# Shaping a nanobody against a Burkholderiales pentapeptide repeat protein

A methionine on a short helix marks the centre of this site on a pentapeptide repeat-containing protein from Burkholderiales. The binder, a nanobody (VHH), gathers around that side chain and the glycine-rich loop that follows the helix. All structures and effects on binding described here are computed predictions, not measurements.

Target sequence: MSSQLIILAHDMWRKGAGGAPAGLVGQADSFAYAGLDLDLAQFAGSAFAGTSFAATSFKQAGWSACQFTGCNFTQCDFSGISVTGCTFVNCSFSESQFNAARLSGSTFTGCTWTGLSFDGGSWSQVDVLDCRGHRVTASNLRGQQVNFTGSHFEELEFSNAVINS

Starting nanobody: QVQLQESGGGLVQPGGSLRLSCAASGRTSGTLYMSWFRQAPGKEREFVATAVTLFGFTFYADSVQGRFTVSRDNAKNTVYLQMNSLKPEDTAVYYCAIYRLGSLGRDADYWGQGTQVTVSS

In silico complex, binder last:
């Protein structure tokens, strides 16, 4: 499977088990992954339907023009990720961190956010539509053109944040 | 816990062949990769080959591509390294390693004790 091979090869490369650094371009994926090191991984123009990542690192990864539908991300580290022009529909994010993440031109629709942190992040043109959140925190978050229409958050804790000022 | 036991090493002339085996025992479920590494005296341990357990993919270091073949016998929880067209620079201790699903480290989860391969006329 092309997407699965590319993803596993990147993990192998990070772990010294062979493989090669990989960019996922124009691929489709629907598999479940756990315990991978996908730091620096580049996903571009790709579609993920029902894909799951558990206990997986995406530090300083880059996702651009990707579509995620019905995907699950659990106990993931998205520190320093760049997410540009991506859509997330009916996705679940839990017990994960987006510290220093840069989100731009991206939309979350019908997503569930549970136990997330966005410390030191930068959001530009981010729509969070009809989402539900619980235990979502951020310190020093900066955002422009951020839209939360239809979304409901419990235990939202933002400190020293500048959003749509 | 997993125990790894390598075998099949020995002395061989240049151009010869050897087949290494690595038998895994213990809690082997959840194995993602079974890999071979080698270390020559005075050098850092280096990657040789990997078999991806669930999908049959294999990866090789450039220096052994086309000469070495990694394969598995799932019923015996054993990985093999077929080494053909051996060269003196292949002389090293060869180690078997296992990476488990869900591992977060940069190193393998389990290592064998190694088996010596010596390529010499």
């Amino acid at each position: 499977m092309s997407s699965q091979l590319i993803i596993l090869a990147h993990d192998m490369w990070r772990k010294g088990a062979g493989g090669a650094p990989a960019g996922l371009v124009g691929q489709a994926d629907s598999f479940a992954y756990a315990g991978l090191d996908l730091d620096l991984a580049q996903f571009a123009g790709s579609a993920f339907a029902g894909t799951s990542f558990a206990a997986t690192s995406f530090k300083q990864a880059g996702w651009s023009a990707c579509q995620f539908t019905g995907c699950n991300f659990t106990q993931c580290d998205f520190s320093g990720i760049s997410v540009t022009g991506c859509t997330f529909v009916n996705c679940s994010f839990s017990e994960s961190q987006f510290n220093a993440a840069r989100l731009s031109g991206s939309t979350f629709t019908g997503c569930t956010w549970t136990g997330l942190s966005f410390d030191g992040g930068s959001w530009s043109q981010v729509d969070v539509l009809d989402c539900r959140g619980h235990r979502v925190t951020a310190s020093n978050l900066r955002g422009q053109q951020v839209n939360f229409t239809g979304s409901h958050f419990e235990e939202l804790e933002f400190s020293n944040a500048v959003i749509n000022s | 816990q997993v125990q790894l036991q390598e075998s099949g090493g020995g002395l061989v002339q240049p151009g010869g062949s050897l087949r290494l085996s690595c038998a895994a025992s213990g809690r082997t479920s959840g194995t993602l990769y079974m890999s071979w590494f080698r270390q020559a005296p005075g050098k850092e341990r280096e990657f040789v080959a990997t078999a991806v357990t669930l999908f049959g993919f294999t990866f090789y270091a450039d220096s052994v591509q086309g000469r070495f073949t990694v394969s598995r016998d799932n019923a015996k929880n054993t990985v093999y390294l077929q080494m053909n067209s051996l060269k003196p620079e292949d002389t090293a201790v060869y180690y078997c390693a296992i990476y488990r699903l869900g591992s977060l480290g940069r190193d393998a989860d389990y290592w064998g004790q190694g088996t010596q391969v010596t390529v010499s006329s």

Numbering runs sequentially along each chain rather than by an antibody scheme. Target residues are always identified as such, and all others are the binder's. The methionine is target M12, on a helix spanning roughly Q4 to K15. The target's glycine-rich loop covers G16 to A20, and a further patch includes A34 to D37. Each variant is made from, and compared with, the best design so far, called the template.

## 1. G102→L

G102, in the binding loop CDR3, only grazes target A34 and G35. With leucine here, affinity will probably stay put. L102 rests against target A34, and R106 gains a hydrogen bond to the backbone of target R14, but these additions bring no evident benefit. The template keeps glycine.

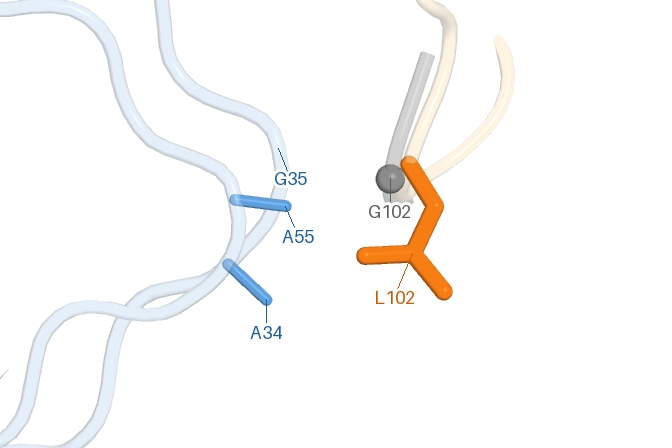
G102→L beside target A34, G35 and A55, with the old side chain in gray, the new one in orange and target residues in blue. In every panel, a dashed line is a polar contact in that particular model; the text goes by what most predictions agree on, which may be fewer bonds.

## 2. T50→A

T50, in CDR2, lies against target M12 and hydrogen-bonds to the backbone of target A17. The alanine variant should bind less tightly than the template, so T50 stays. No reliable pose emerges, but alanine lacks threonine's hydroxyl and some of its bulk, which plausibly costs both interactions.

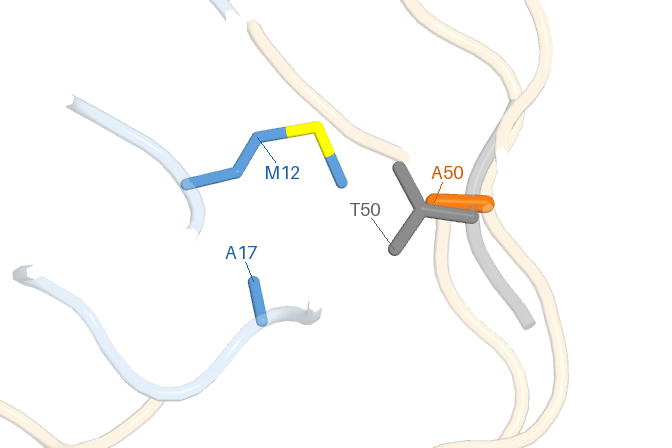
T50→A with target M12 and A17.

## 3. Y33→R

Y33, in CDR1, hydrogen-bonds to target D11 and the backbone of target L8 while packing against target M12. If arginine replaces it, binding is predicted to drop sharply, and the mutation is discarded. The variant cannot be placed with confidence. Arginine could in principle pair with an aspartate, but a flexible, charged chain is probably a poor substitute for a ring that both packs and positions a hydroxyl.

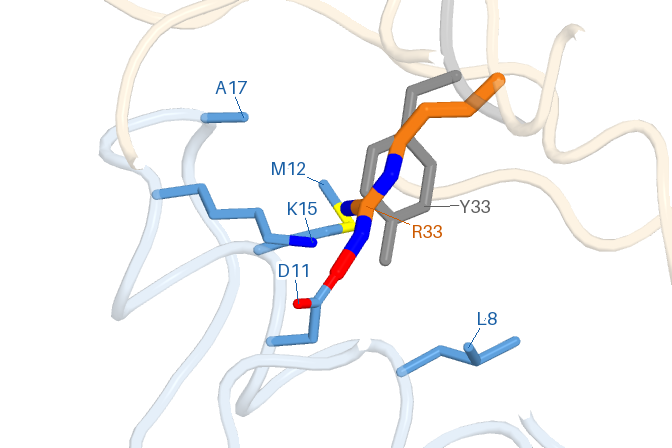
Y33→R among target L8, D11, M12, K15 and A17.

## 4. F57→Y/Y99→F/L104→R

F57 in CDR2 touches target L5. In CDR3, Y99 packs against target K15 and A17 and hydrogen-bonds to that lysine's backbone, while L104 skims target G35 and A55. As a result of these mutations, predicted affinity increases, and all three enter the template.

Y57 hydrogen-bonds to target Q4 and lies along target Q4, L5 and L8. F99 covers target K15 to A17. R104 bonds to the backbone of target L36, although it sits near the like charge of target K15. Elsewhere, G102 and R106 gain bonds to the target backbone at G35 and W13 respectively, Y33 adds packing against target D11, and V52 loses target M12. The added hydrogen bonds may explain the gain, but no single mutation can take the credit.

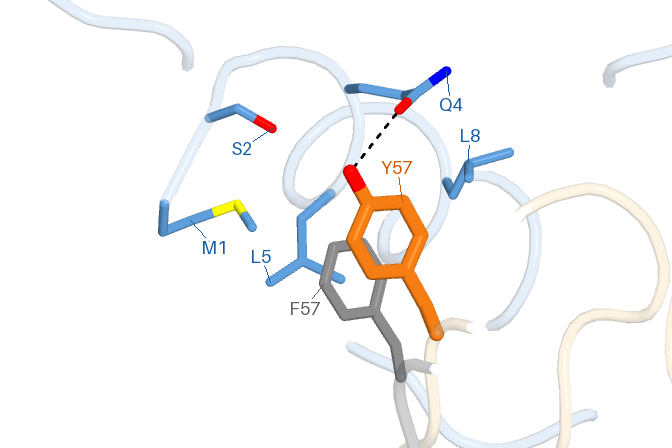
F57→Y with target M1, S2, Q4, L5 and L8.

## 5. F99→Y

This mutation restores the hydroxyl to the ring covering target K15, G16 and A17. With that reversal, affinity will probably remain level. Y99 still meets target K15 and A17, though not G16. Either ring seems to serve in this template, suggesting that the previous gain owes more to position 57, 104 or both. F99 stays.

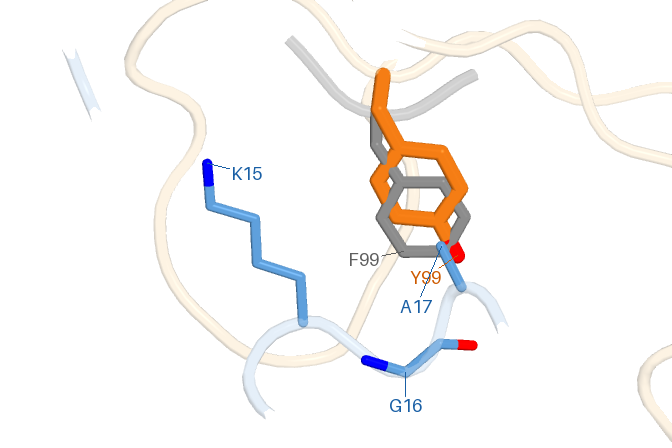
F99→Y against target K15, G16 and A17.

## 6. D107→A

D107, in CDR3, makes only glancing contact with target K15. The alanine variant should bind about as well as the template. A107 is similarly peripheral, so the acid apparently gains little from the nearby lysine. The template is unchanged.

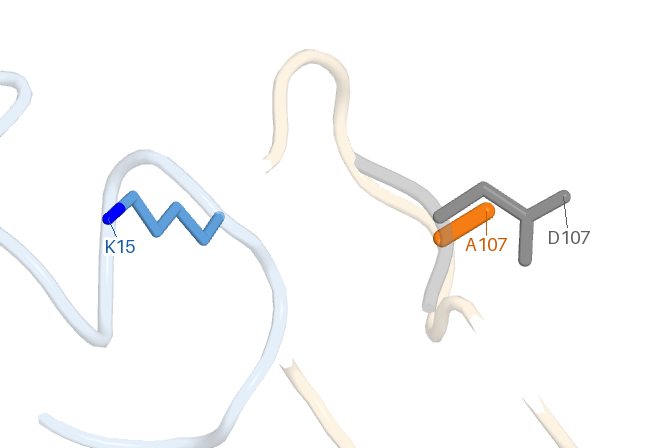
D107→A near target K15.

## 7. R106→L

R106, in CDR3, hydrogen-bonds to the backbone of target W13. If leucine takes its place, binding is expected to go down. L106 packs against target K15, but its side chain cannot donate a hydrogen bond. G102 also loses its bond to target G35, and Y33 and Y57 lose packing against target D11 and Q4 respectively. Arginine may therefore steady the wider interface, and it is retained.

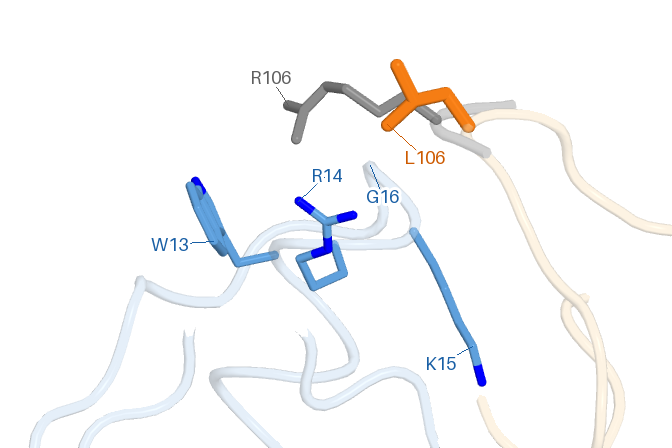
R106→L with target W13, R14, K15 and G16.

## 8. Y33→S/R106→G/D107→Q

Y33 now engages target L8, D11, M12 and A17, R106 bonds to the backbone of target W13, and D107 brushes target K15. As a result of replacing them together, predicted affinity decreases, and the template stands. There is no dependable pose to inspect. The single mutations above point toward the loss of Y33 and R106, although they involve different replacements.

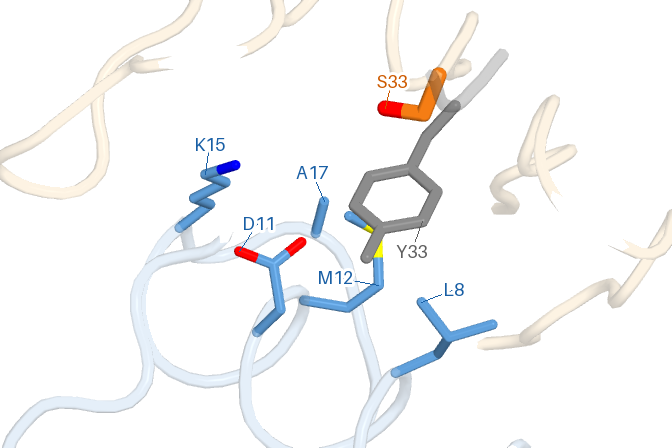
Y33→S among target L8, D11, M12, K15 and A17.

## 9. F59→W

F59, in CDR2, sits against L5, A9 and M12 of the target helix. With tryptophan here, affinity will probably increase greatly. W59 keeps target A9 and M12, gives up target L5, and reaches target M1, G18, G19 and A20. The larger ring system appears to bridge helix and loop, where glycines leave the backbone open to a flat side chain. W59 joins the template.

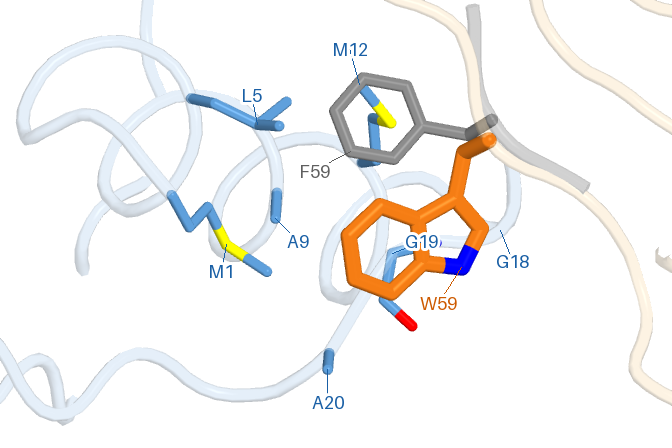
F59→W with target M1, L5, A9, M12 and G18 to A20.

## 10. F99→M

F99 lies across target K15, G16 and A17. The methionine variant should bind less tightly than the template. M99 retains target K15 and A17 but misses the glycine between them. Methionine is hydrophobic too, yet its flexible chain probably covers this stretch less well than a flat ring. F99 is kept.

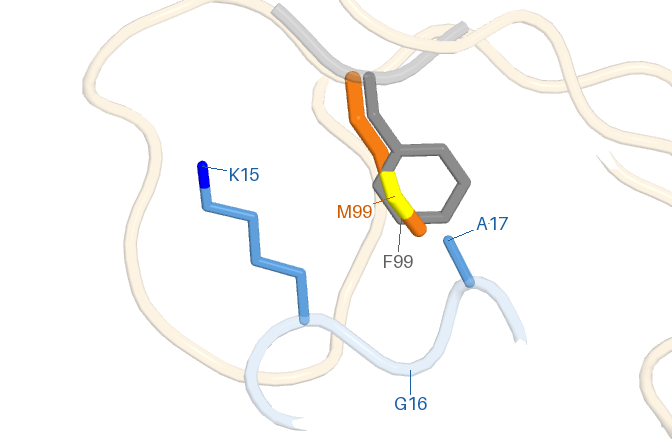
F99→M against target K15, G16 and A17.

## 11. L101→K

L101, in CDR3, is only just in touch with target A34 and G35. If it becomes lysine, binding is predicted to go up, and K101 is carried forward. Lysine grazes the same residues, so the contacts do not explain the gain. A charged side chain may simply suit the edge of the interface better than a greasy one.

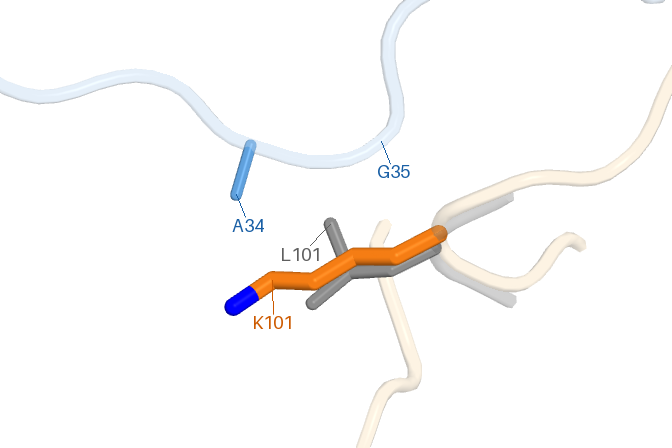
L101→K near target A34 and G35.

## 12. F55→S

F55, in CDR2, rests on target Q4. After the change to serine, predicted affinity holds. S55 makes no lasting contact with the target, which suggests that the ring's contact contributes little. With nothing gained, the template keeps F55.

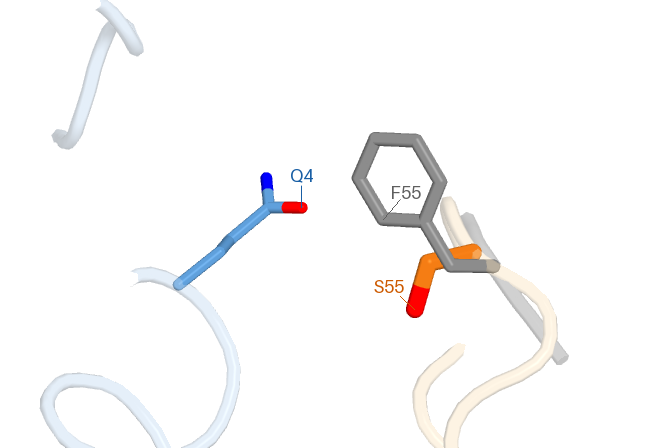
F55→S beside target Q4.

## 13. W59→L/F99→E/K101→D

W59 spans target A9, M12 and G18 to A20, F99 covers target K15 to A17, and K101 skirts target A34 and G35. With all three mutated, affinity will probably fall steeply, so none of the changes is kept. The model settles on no trustworthy pose. Removing both aromatic surfaces is a likely cause, and placing an acid in a packed position may add to the cost, but the effects cannot be separated.

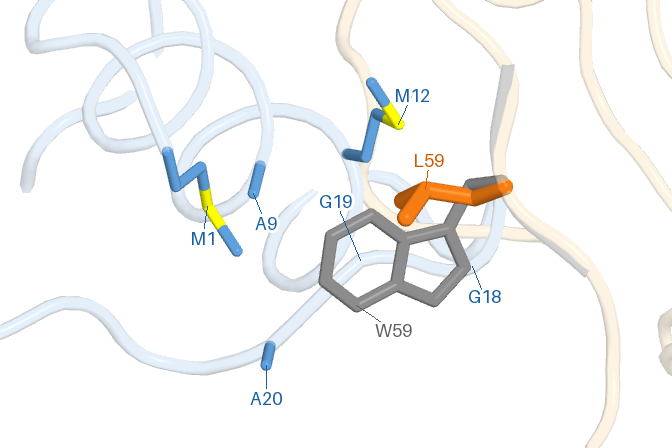
W59→L, with the variant laid onto the earlier design's pose, beside target M1, A9, M12 and G18 to A20.

## 14. G105→S

G105, in CDR3, lies at the fringe of target R14 and K15. The serine variant should bind about as tightly as the template. S105 stays just as marginal, and R106 loses a packing contact with target G16 at no apparent cost. The loop seems to have room for a small side chain, but G105 remains.

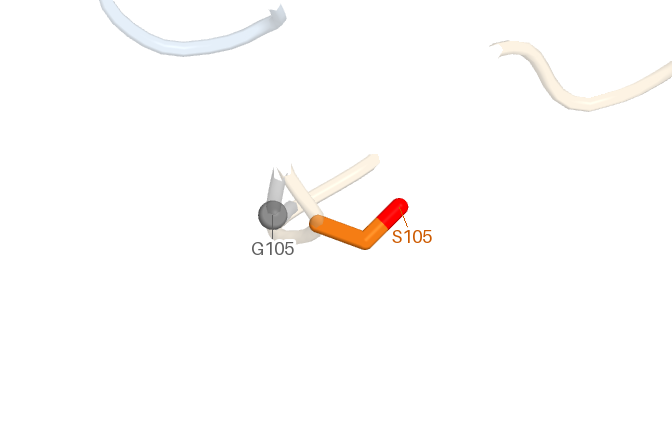
G105→S, with no target residue close enough to be drawn.

## 15. F99→L

The ring of F99 rests along target K15, G16 and A17. If leucine is put there, binding is expected to go down sharply. Of those contacts, L99 keeps only target K15, and the nanobody shifts. Y33 loses its hydrogen bond to the backbone of target L8, and Y57 loses its bonds to target S2 and Q4. New packing by L32, V52 and W59, against target L8, M12 and L5 respectively, does not compensate. A shorter, branched side chain seems unable to support the original pose, and F99 stays.

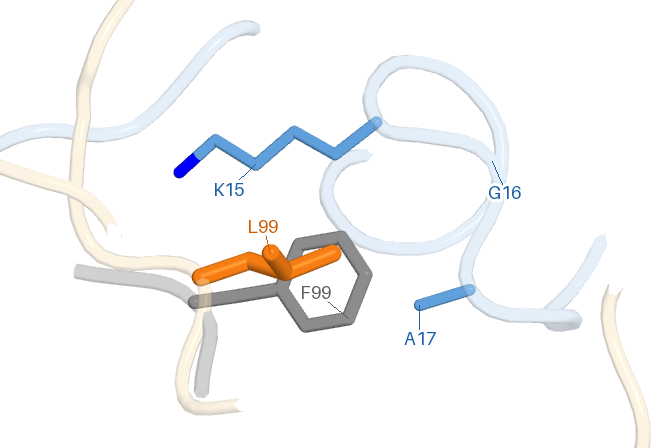
F99→L against target K15, G16 and A17.

## 16. R104→K

R104 bonds to the backbone of target L36, packs against target D37 and lies near the positive charge of target K15. Following the swap to lysine, predicted affinity holds. K104 forms salt bridges with target D37 and D39 and a hydrogen bond to target S57, but loses the backbone bond and approaches the like charge of target R14. Gains and losses plausibly cancel, and the template keeps R104.

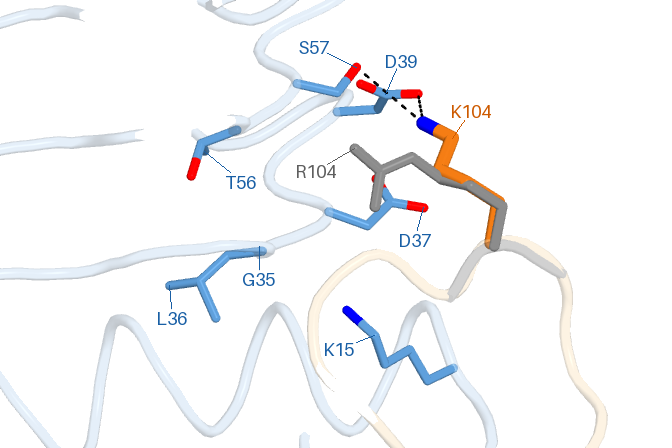
R104→K with target K15, L36, D37, D39 and S57.

## 17. F99→Y

Tyrosine again replaces the phenylalanine over target K15, G16 and A17, now in a template carrying W59 and K101. In this setting, affinity will probably decrease, so F99 is retained. Y99 misses target G16 as in variant 5, but this time Y33 also loses target A17 and R106 loses target G16. The remodelled interface may have less room for the hydroxyl: a mutation that is neutral in one template need not be neutral in another.

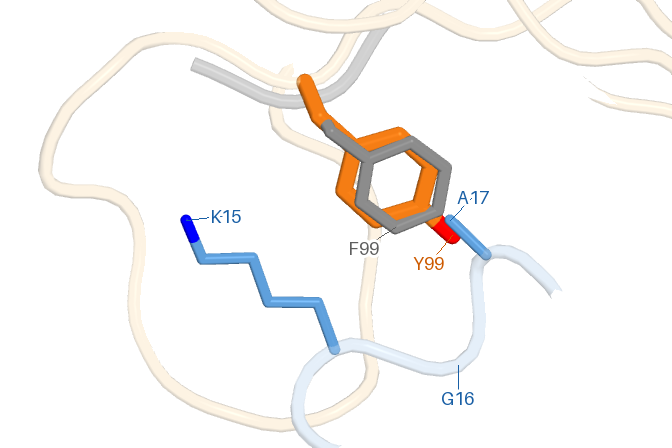
F99→Y against target K15, G16 and A17.

## The best design and what the target favors

The best design is variant 11, which carries F57→Y/F59→W/Y99→F/L101→K/L104→R relative to the start. It is predicted to bind far better than the starting nanobody, and its interface is modelled with confidence.

Final sequence: QVQLQESGGGLVQPGGSLRLSCAASGRTSGTLYMSWFRQAPGKEREFVATAVTLFGYTWYADSVQGRFTVSRDNAKNTVYLQMNSLKPEDTAVYYCAIFRKGSRGRDADYWGQGTQVTVSS

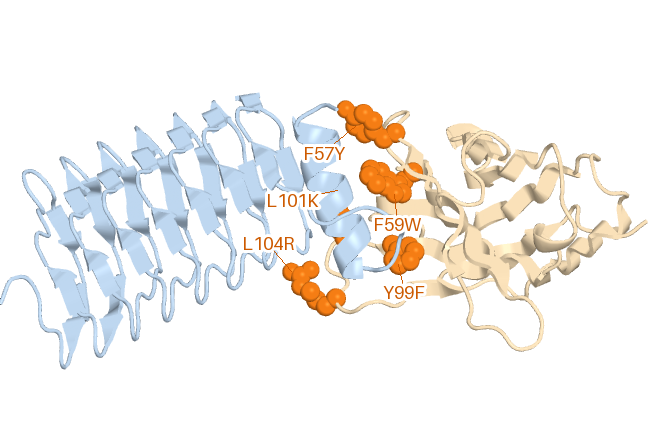
The whole final complex, with the target in pale blue, the binder in pale orange and side chains that differ from the start as orange spheres.

The predictions favor aromatic side chains over the target's helix and glycine-rich loop. Tyrosine at 33 combines packing against target M12 with hydrogen bonds to the helix. Tryptophan at 59 reaches from helix to loop and gives the largest predicted gain of any single mutation. Phenylalanine at 99 covers target K15 to A17, where tyrosine is at best equal, methionine is worse and leucine far worse.

Around this core, the predictions favor side chains that hydrogen-bond to the target backbone, notably T50 and R106. Y57 and R104 also form hydrogen bonds, although their individual value is not isolated. Lysine is preferred to leucine at 101 for reasons the contacts leave open, and it serves as well as arginine at 104. Positions 55, 102, 105 and 107 each tolerate the single mutation tried.

The changes to avoid, on these predictions, are trading the rings at 33, 59 and 99 for aliphatic or charged side chains, and removing the hydrogen-bonding groups at 50 and 106.